# A Nanobody on the Face of a Bacterial Acetyltransferase

The surface covered here is a mixed one: a greasy patch on a β-strand, ringed by acidic, basic and aromatic side chains from neighboring strands, a helix and nearby loops. It belongs to [Ribosomal protein bS18]-alanine N-acetyltransferase from an Acidobacteriota bacterium, an enzyme that acetylates the N-terminal alanine of a ribosomal protein. The binder is a nanobody, a single antibody domain that reaches its target mostly through three loops, CDR1 to CDR3. All structures and binding effects below are model predictions, and experiments might show something different.

Target sequence: MKTKADLEISDATADDLDAIHTLEVSCFPAPWRRDFFESELQGDSRLHLVARRDGSVVAYVFAMWFFDEMHVNKIAVAESERRKGIADALMDRCLEFARTNGISTVSLEVRQSNSGAQAFYEHLDFEPTYIRPRYYPDGEAAVVMVRHLPW

Starting nanobody sequence: QVQLVESGGGLVQAGGSLRLACIASGRSLSEYPNAWFRQAPGKEREFVAAIRQFTGSTYYGESVKGRFTISRDNAKNTVYLQMNRLKPEDTAVYFCAAVDLDPEYRNENGDLFFWGQGTQVTVSS

Folding the sequences together gives this model.
Amino acid sequence: MKTKADLEISDATADDLDAIHTLEVSCFPAPWRRDFFESELQGDSRLHLVARRDGSVVAYVFAMWFFDEMHVNKIAVAESERRKGIADALMDRCLEFARTNGISTVSLEVRQSNSGAQAFYEHLDFEPTYIRPRYYPDGEAAVVMVRHLPW
Amino acid sequence: QVQLVESGGGLVQAGGSLRLACIASGRSLSEYPNAWFRQAPGKEREFVAAIRQFTGSTYYGESVKGRFTISRDNAKNTVYLQMNRLKPEDTAVYFCAAVDLDPEYRNENGDLFFWGQGTQVTVSS
Repeated sequence: MKTKADLEISDATADDLDAIHTLEVSCFPAPWRRDFFESELQGDSRLHLVARRDGSVVAYVFAMWFFDEMHVNKIAVAESERRKGIADALMDRCLEFARTNGISTVSLEVRQSNSGAQAFYEHLDFEPTYIRPRYYPDGEAAVVMVRHLPW
Repeated sequence: QVQLVESGGGLVQAGGSLRLACIASGRSLSEYPNAWFRQAPGKEREFVAAIRQFTGSTYYGESVKGRFTISRDNAKNTVYLQMNRLKPEDTAVYFCAAVDLDPEYRNENGDLFFWGQGTQVTVSS
């Protein structure tokens, strides 16, 4: 079994776009367009990370912030690589970046039905705050979860 | 998805005060950081003030700090800009904004901001 210790996490670049989009299409029923990822890579106030195993992109996270409030827009892990601590490693990097850069909150959406993901984020000290009704394309609500950072 | 309508603009003498309001519909303003921007004729749109989504703390542009106050009334789904000690340099169209940090459900253009239509503020000397 491969662990997060075998991962290489780095900033996403334009060279990663095809791999990121391939994962996005495989992970989500309503994937972002490739050109939207491209425009996000060029944006200010962004954090974009990929996780690689043996040179292959197996996960990514895209986040942005306004002043000191960060939002995790997308996090995805290749299906074959799930339950190996990769999402935890990516989130640890987001939280450390937030802490180092004076960001006071990190927020995200999770499907209301996805109790596993909600428990994962609660373990990372995120708390549910409110519901966005009919947030996902199939009409499911999202739970908005937030973590307040010290300071 | 969120729709914003500004009001409260007008003509005021230098040294005077105005209170702008931005009423939201479609979604709660508490789902977003909220901001005010302004645009004087022939100039770029300029940041004025913001209120944070989760903490409610505020930020101000240097040219308005100490004179302007942003606030939010969630029960009325309204964000306000109290403008005191107005100067001719404050003359501009003022825009309310909601900042959508999740682009998945932003408008088709992928815009970070949902904008109101603006309200004119004119400060005479």

Both chains are numbered sequentially, not by an antibody scheme. On the target, M64, F66 and F67 form the greasy patch, with E69, H71 and N73 further along. Y130 and R132 lie on another strand, F36 and E40 on a helix, and W32 and Y135 in loops. In the starting model, the binder's CDR1 placed E31 against Y130 and R132, CDR2 ran along E69, and CDR3 covered much of the rest. Each mutant below was compared with the baseline, the best design up to that point.

## CDR3 beside H71, K74 and Y135

The first mutant, D102S + E104Y, was computed to be favorable and became the baseline. D102 had touched the target's H71 and hydrogen-bonded to Y135, but its negative charge sat close to that of E109. S102 kept the Y135 bond and added one to E109. At 104, a salt bridge to K74 and contact with W32 gave way to a tyrosine that hydrogen-bonded to K74 and lay against Y135 and Y136. Relief of the charge clash at E109 may have helped, though the two substitutions were not separated.

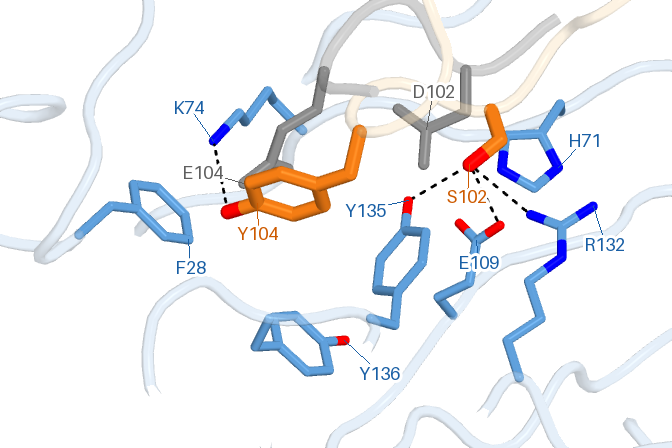
Close-up of D102S + E104Y, with the old side chains in gray, the new ones in orange and target residues F28, H71, K74, E109, R132, Y135 and Y136 in blue. Only one of the repeated predictions is pictured each time, with dashes for its possible hydrogen bonds; the text follows the consensus of the predictions, so the two can differ.

## CDR2 along the E69 strand

Next came F54L + V99E, computed to be strongly unfavorable, so the baseline stayed. In the baseline, F54 in CDR2 made a backbone hydrogen bond to E69 and nestled against S107 and V146, while V99 in CDR3 touched F66. The model gave no reliable placement for the mutant, so its contacts cannot be read. A plausible contributor is the charged E99 facing greasy F66, but F54L may share the blame.

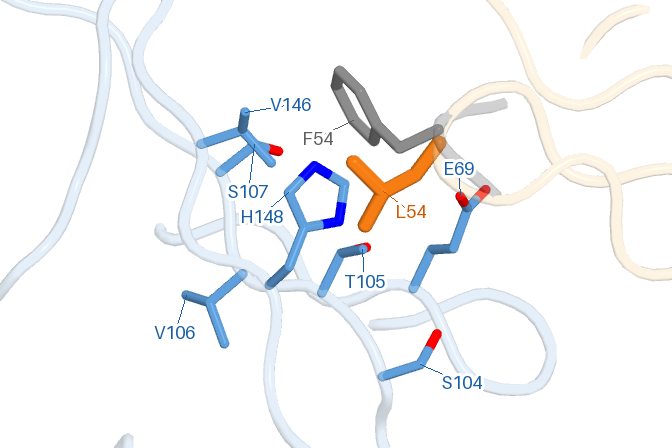
F54L laid onto the earlier design's pose, with target residues E69, S104, T105, V106, S107, V146 and H148.

F54Q + S102G was also computed to be unfavorable, and the baseline was kept. Q54 held the backbone bond to E69 but lost the contacts with S107 and V146. G102 kept only a backbone hydrogen bond to Y135, without the serine's bond to E109. A new salt bridge between the binder's D100 and the target's R132 did not make up the difference. Polar glutamine probably suits the spot beside V146 less well than phenylalanine does.

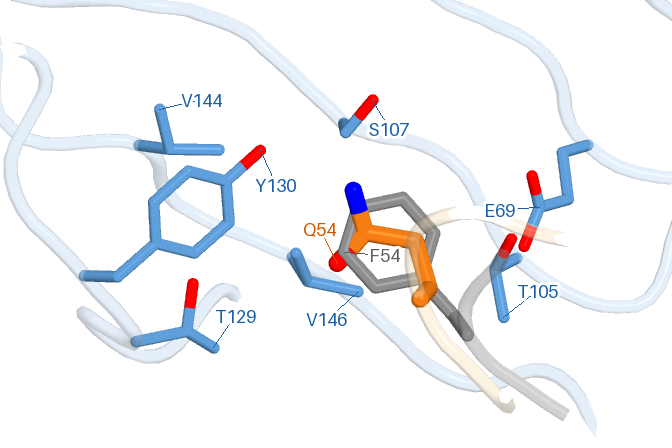
Close-up of F54Q, with target residues E69, T105, S107, T129, Y130, V144 and V146.

## CDR3 between the helix and the Y135 loop

For Y104R + R106Y the computed effect was neutral, and the baseline did not change. R104 gave up the hydrogen bond to K74 but stayed against Y135, gaining a side-chain bond to that residue's backbone and a backbone bond to W32. R106 had formed a salt bridge with E40 on the helix and touched M64; Y106 found no lasting partner. The new bonds at 104 may have offset the lost charge pair.

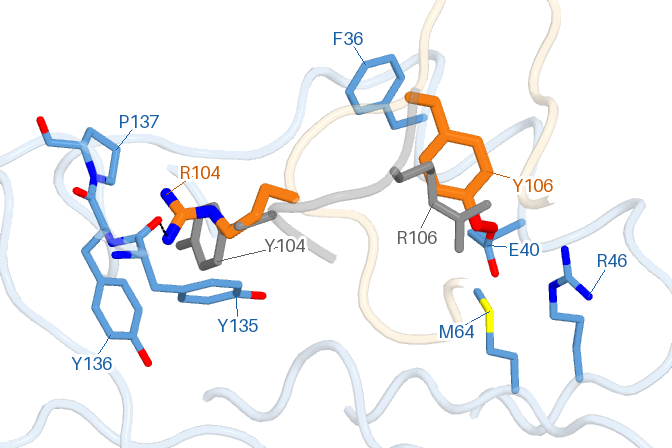
Close-up of Y104R + R106Y, with target residues F36, E40, R46, M64, Y135, Y136 and P137.

P103A + Y105R was computed to be favorable and took over as the baseline. A103 kept the proline's contacts with W32 and N73 and added a backbone hydrogen bond to N73. Y105 had rested on R132 and Y135, whereas R105 settled on nothing in particular. Elsewhere, E31 gained a backbone bond to R132, R106 reached F36 and N107 reached W32. Alanine's backbone is less constrained than proline's, which may have let the loop settle better. The loss of Y105's contacts was evidently tolerable in this pairing.

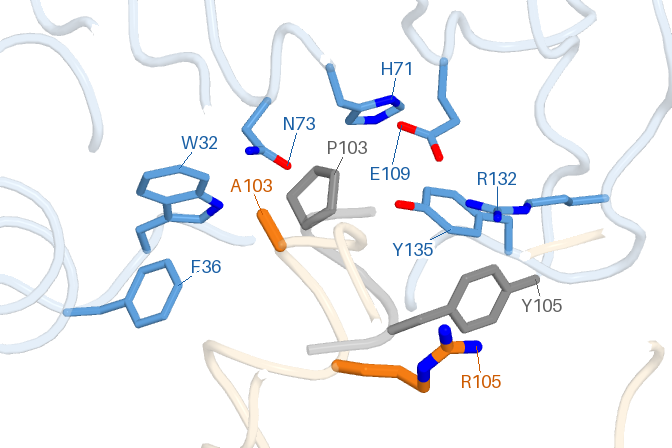
Close-up of P103A + Y105R, with target residues W32, F36, H71, N73, E109, R132 and Y135.

## Q53 and its neighbors

Q53K + L101F was computed to be strongly unfavorable and was not carried forward. In CDR2, Q53 made a backbone hydrogen bond to E69 and a side-chain one to Y130; K53 retained only the first. F101 in CDR3 kept the leucine's contacts with M64 and H71 and even added F66 and N73, so its own contacts do not explain the drop. Nearby, T55 lost its backbone bond to E69 and P33 its contact with F66. The missing bond to Y130 is one likely cause.

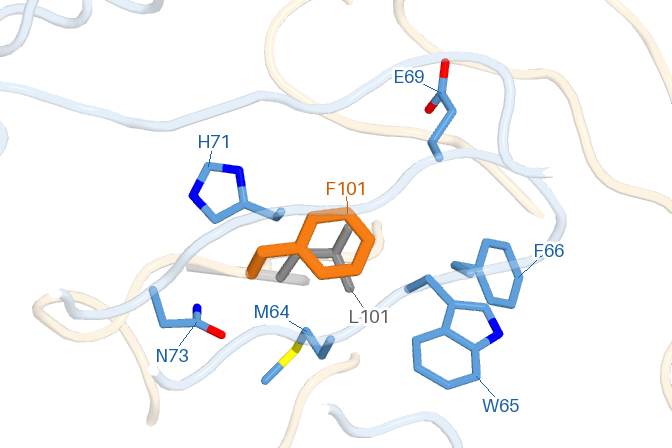
Close-up of L101F, with target residues M64, W65, F66, E69, H71 and N73.

E31I + Q53N fared no better: it was computed to be strongly unfavorable, and the baseline stood. E31 in CDR1 had joined R132 through both a salt bridge and a backbone hydrogen bond. I31 lost both and kept only its contact with Y130. N53, like K53 before it, held E69 through its backbone but no longer bonded to Y130. An uncharged isoleucine cannot pair with R132, which probably mattered, although the change at 53 may have added to the harm.

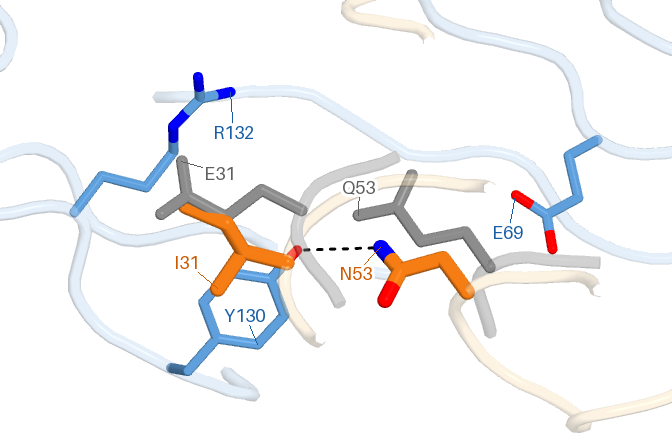
Close-up of E31I + Q53N, with target residues E69, Y130 and R132.

With Q53G + A103G, the effect was computed to be unfavorable, and the baseline remained. G53 made only slight contact with E69. G103 kept its backbone bond to N73 but no longer touched W32. The E31–R132 salt bridge disappeared, as did the backbone bonds from F54 and T55 to E69, while Y59 gained a hydrogen bond to D68. Glycine has no side chain with which to replace what Q53 and A103 supplied, a likely reason for the decline.

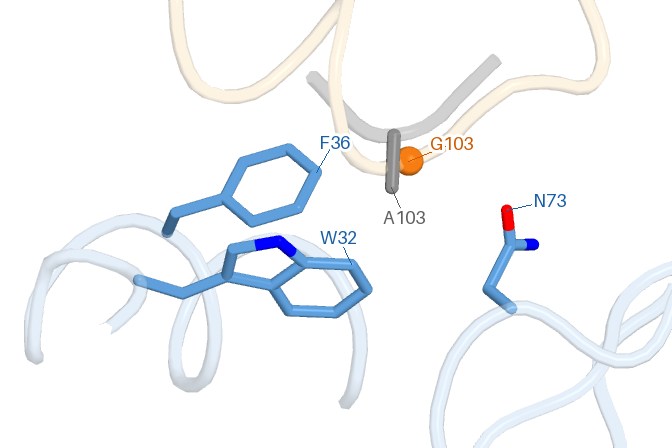
Close-up of A103G, with target residues W32, F36 and N73.

## The greasy patch and its rim

V99L + N107L was computed to be unfavorable, leaving the baseline in place. L99 still touched F66, and L107 still touched W32 and F36 while keeping its backbone bond to R33. Among the neighbors, F113 lost F66 as A50 gained it. These contacts do not account for the result.

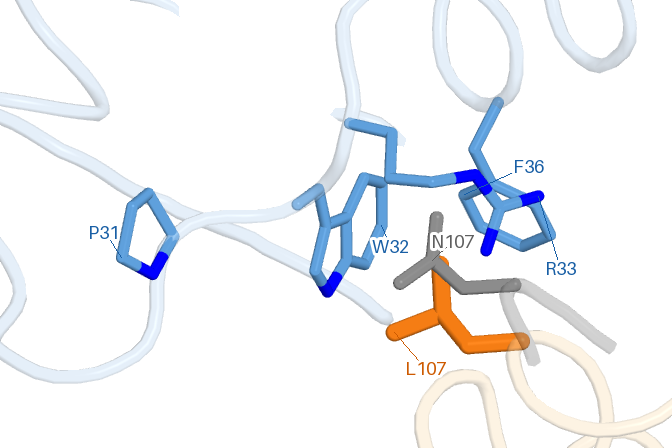
Close-up of N107L, with target residues P31, W32, R33 and F36.

In CDR2, F54I + Y59V was likewise computed to be unfavorable and was set aside. I54 preserved the backbone bond to E69 and the contact with V146, exchanging S107 for T105. V59 still met F67, as Y59 had. Farther off, the E31–R132 salt bridge and A103's bond to N73 were lost. Both replacements are smaller and lack an aromatic ring, so they probably buried less surface.

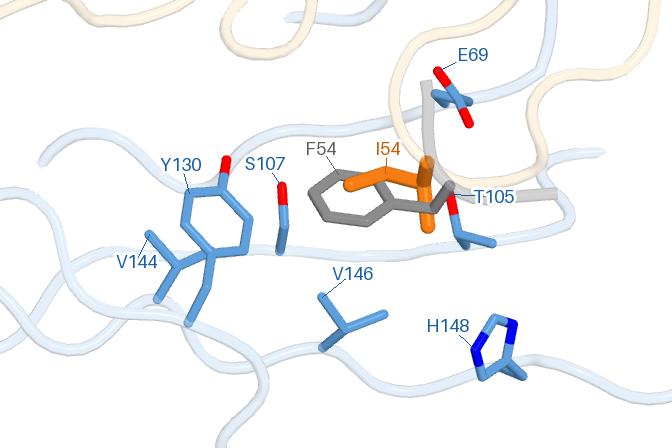
Close-up of F54I, with target residues E69, T105, S107, Y130, V144, V146 and H148.

## Position 52 beside D68

The mutant R52K + S102N was computed to be unfavorable, and the baseline held. K52 reproduced the arginine's salt bridge to D68 and its contact with E69, and added a hydrogen bond to S104. N102 kept the bond to Y135 and lay against it. The one recorded loss was E31's backbone bond to R132, too little to explain the outcome with confidence.

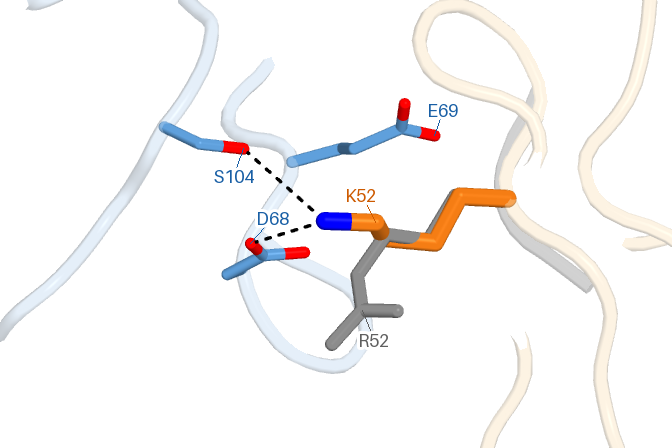
Close-up of R52K, with target residues D68, E69 and S104.

R52G + V99I was computed to be favorable and became the baseline. G52 surrendered the salt bridge to D68 and only grazed E69, while I99 kept the valine's contact with F66. Around them, T55 gained a hydrogen bond to D68, F54 met Y130 and A50 met F66. T55 may have taken over part of the arginine's role at D68, but the share owed to each substitution is unknown.

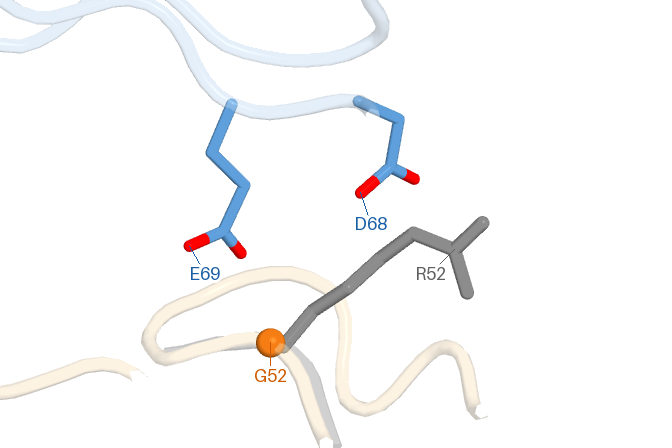
Close-up of R52G, with target residues D68 and E69.

## Fine detail at S102, G52 and Q53

S102P + E108S was computed to be unfavorable, so the baseline stayed put. P102 touched H71, E109, R132 and Y135 and bonded to Y135 through its backbone instead of its side chain. S108, like E108, made only marginal contact with R33. The whole pose shifted, however, and A103 lost W32 and N73. Proline's rigidity may have forced the loop into a less suitable shape.

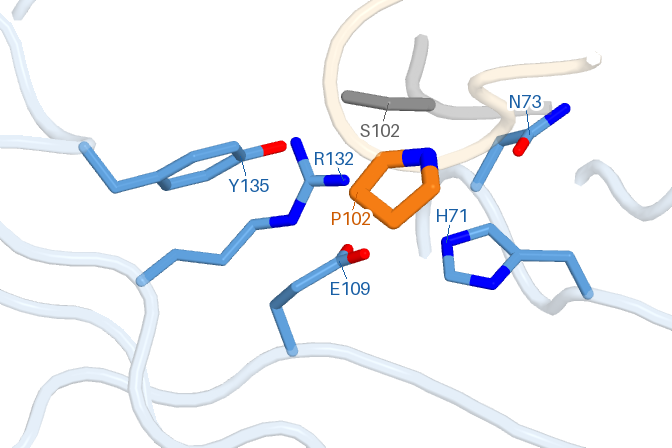
Close-up of S102P, with target residues H71, N73, E109, R132 and Y135.

G52L + Q53N was computed to be unfavorable, and the baseline was retained. L52 gained contact with F66, F67 and E69, yet N53 again lost the hydrogen bond to Y130. Asparagine's shorter side chain may explain that loss, which the extra greasy contact did not outweigh.

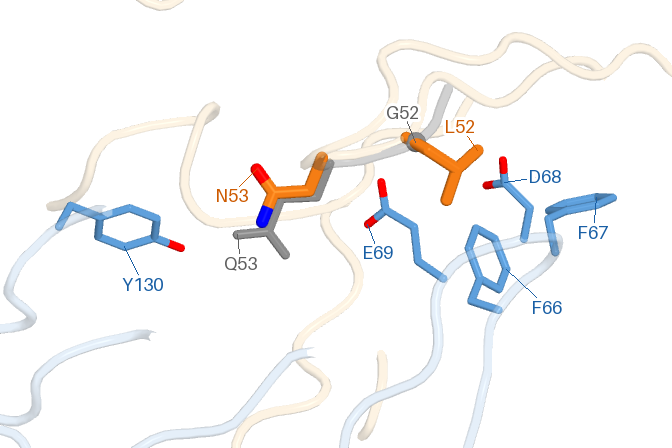
Close-up of G52L + Q53N, with target residues F66, F67, D68, E69 and Y130.

The effect of G52S + Y104A was computed to be neutral, and the baseline was unchanged. S52 hydrogen-bonded to D68 and touched E69, but T55 let go of much of its own contact with those residues. A104 stayed near Y135 and lost P137. Gains at 52 and losses at T55 may simply have balanced.

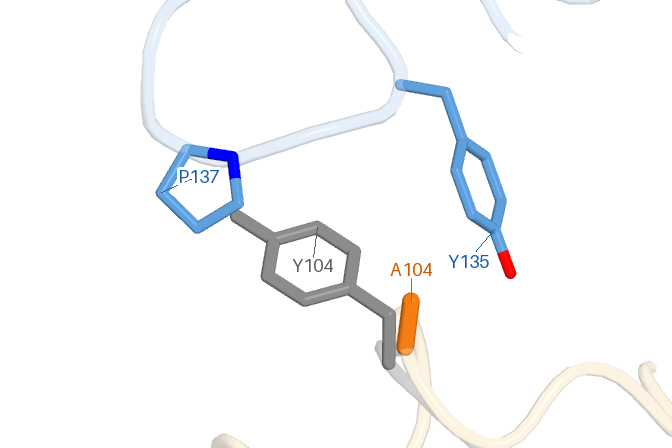
Close-up of Y104A, with target residues Y135 and P137.

Q53E + S102T was computed to be strongly unfavorable and was not adopted. E53 kept both of the glutamine's hydrogen bonds and gained a salt bridge to R132, but it brought a negative charge close to E69. T102 still touched Y135 without hydrogen-bonding to it. Repulsion from E69 probably outweighed the new salt bridge, though S102T may have contributed.

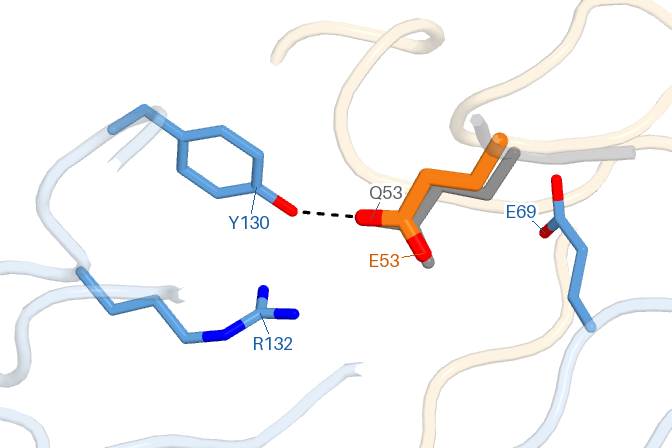
Close-up of Q53E, with target residues E69, Y130 and R132.

The best design overall was therefore the baseline set by R52G + V99I, which also carries D102S, E104Y, P103A and Y105R. Its binding was predicted to be far better than the starting design's, with a confidently modelled interface.

Final nanobody sequence: QVQLVESGGGLVQAGGSLRLACIASGRSLSEYPNAWFRQAPGKEREFVAAIGQFTGSTYYGESVKGRFTISRDNAKNTVYLQMNRLKPEDTAVYFCAAIDLSAYRRNENGDLFFWGQGTQVTVSS

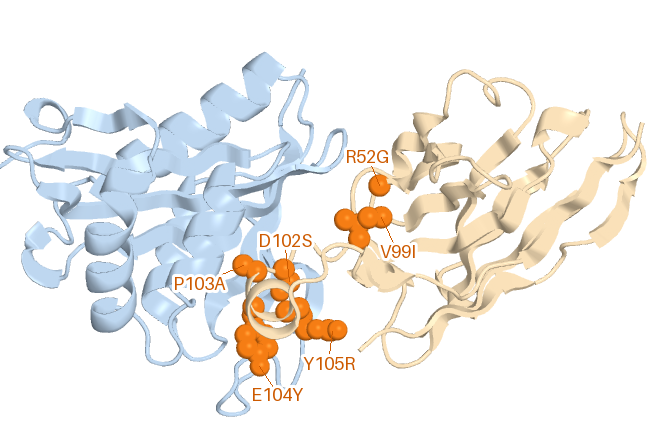
The whole final complex, with the target in pale blue, the binder in pale orange and side chains that differ from the start shown as orange spheres.

## What this surface asks of a binder

The predictions favor a neutral, hydrogen-bonding glutamine at 53, between E69 and Y130: lysine, asparagine, glycine and glutamate all appeared in unfavorable mutants. They favor a large aromatic at 54, near S107 and V146, and an acid at 31 to pair with R132. At 99, facing F66, a branched greasy residue such as isoleucine looks suitable and a charge looks risky; leucine's poorer result remains unexplained.

Near Y135 and E109, small, polar S102 is favored over the aspartate, glycine, asparagine, proline and threonine tried there. A103 appears to fit W32 and N73 better than glycine, and perhaps better than proline. Position 104 seems tolerant, and neither Y105's contacts nor the R106–E40 salt bridge looked essential. At 52, glycine did well and serine was neutral, so a salt bridge to D68 seems dispensable.

What to avoid, then, is negative charge near E69 or E109, and the loss of the bonds to Y130 and R132. Because substitutions were tested in pairs, each of these lessons remains a predicted tendency, not an isolated effect.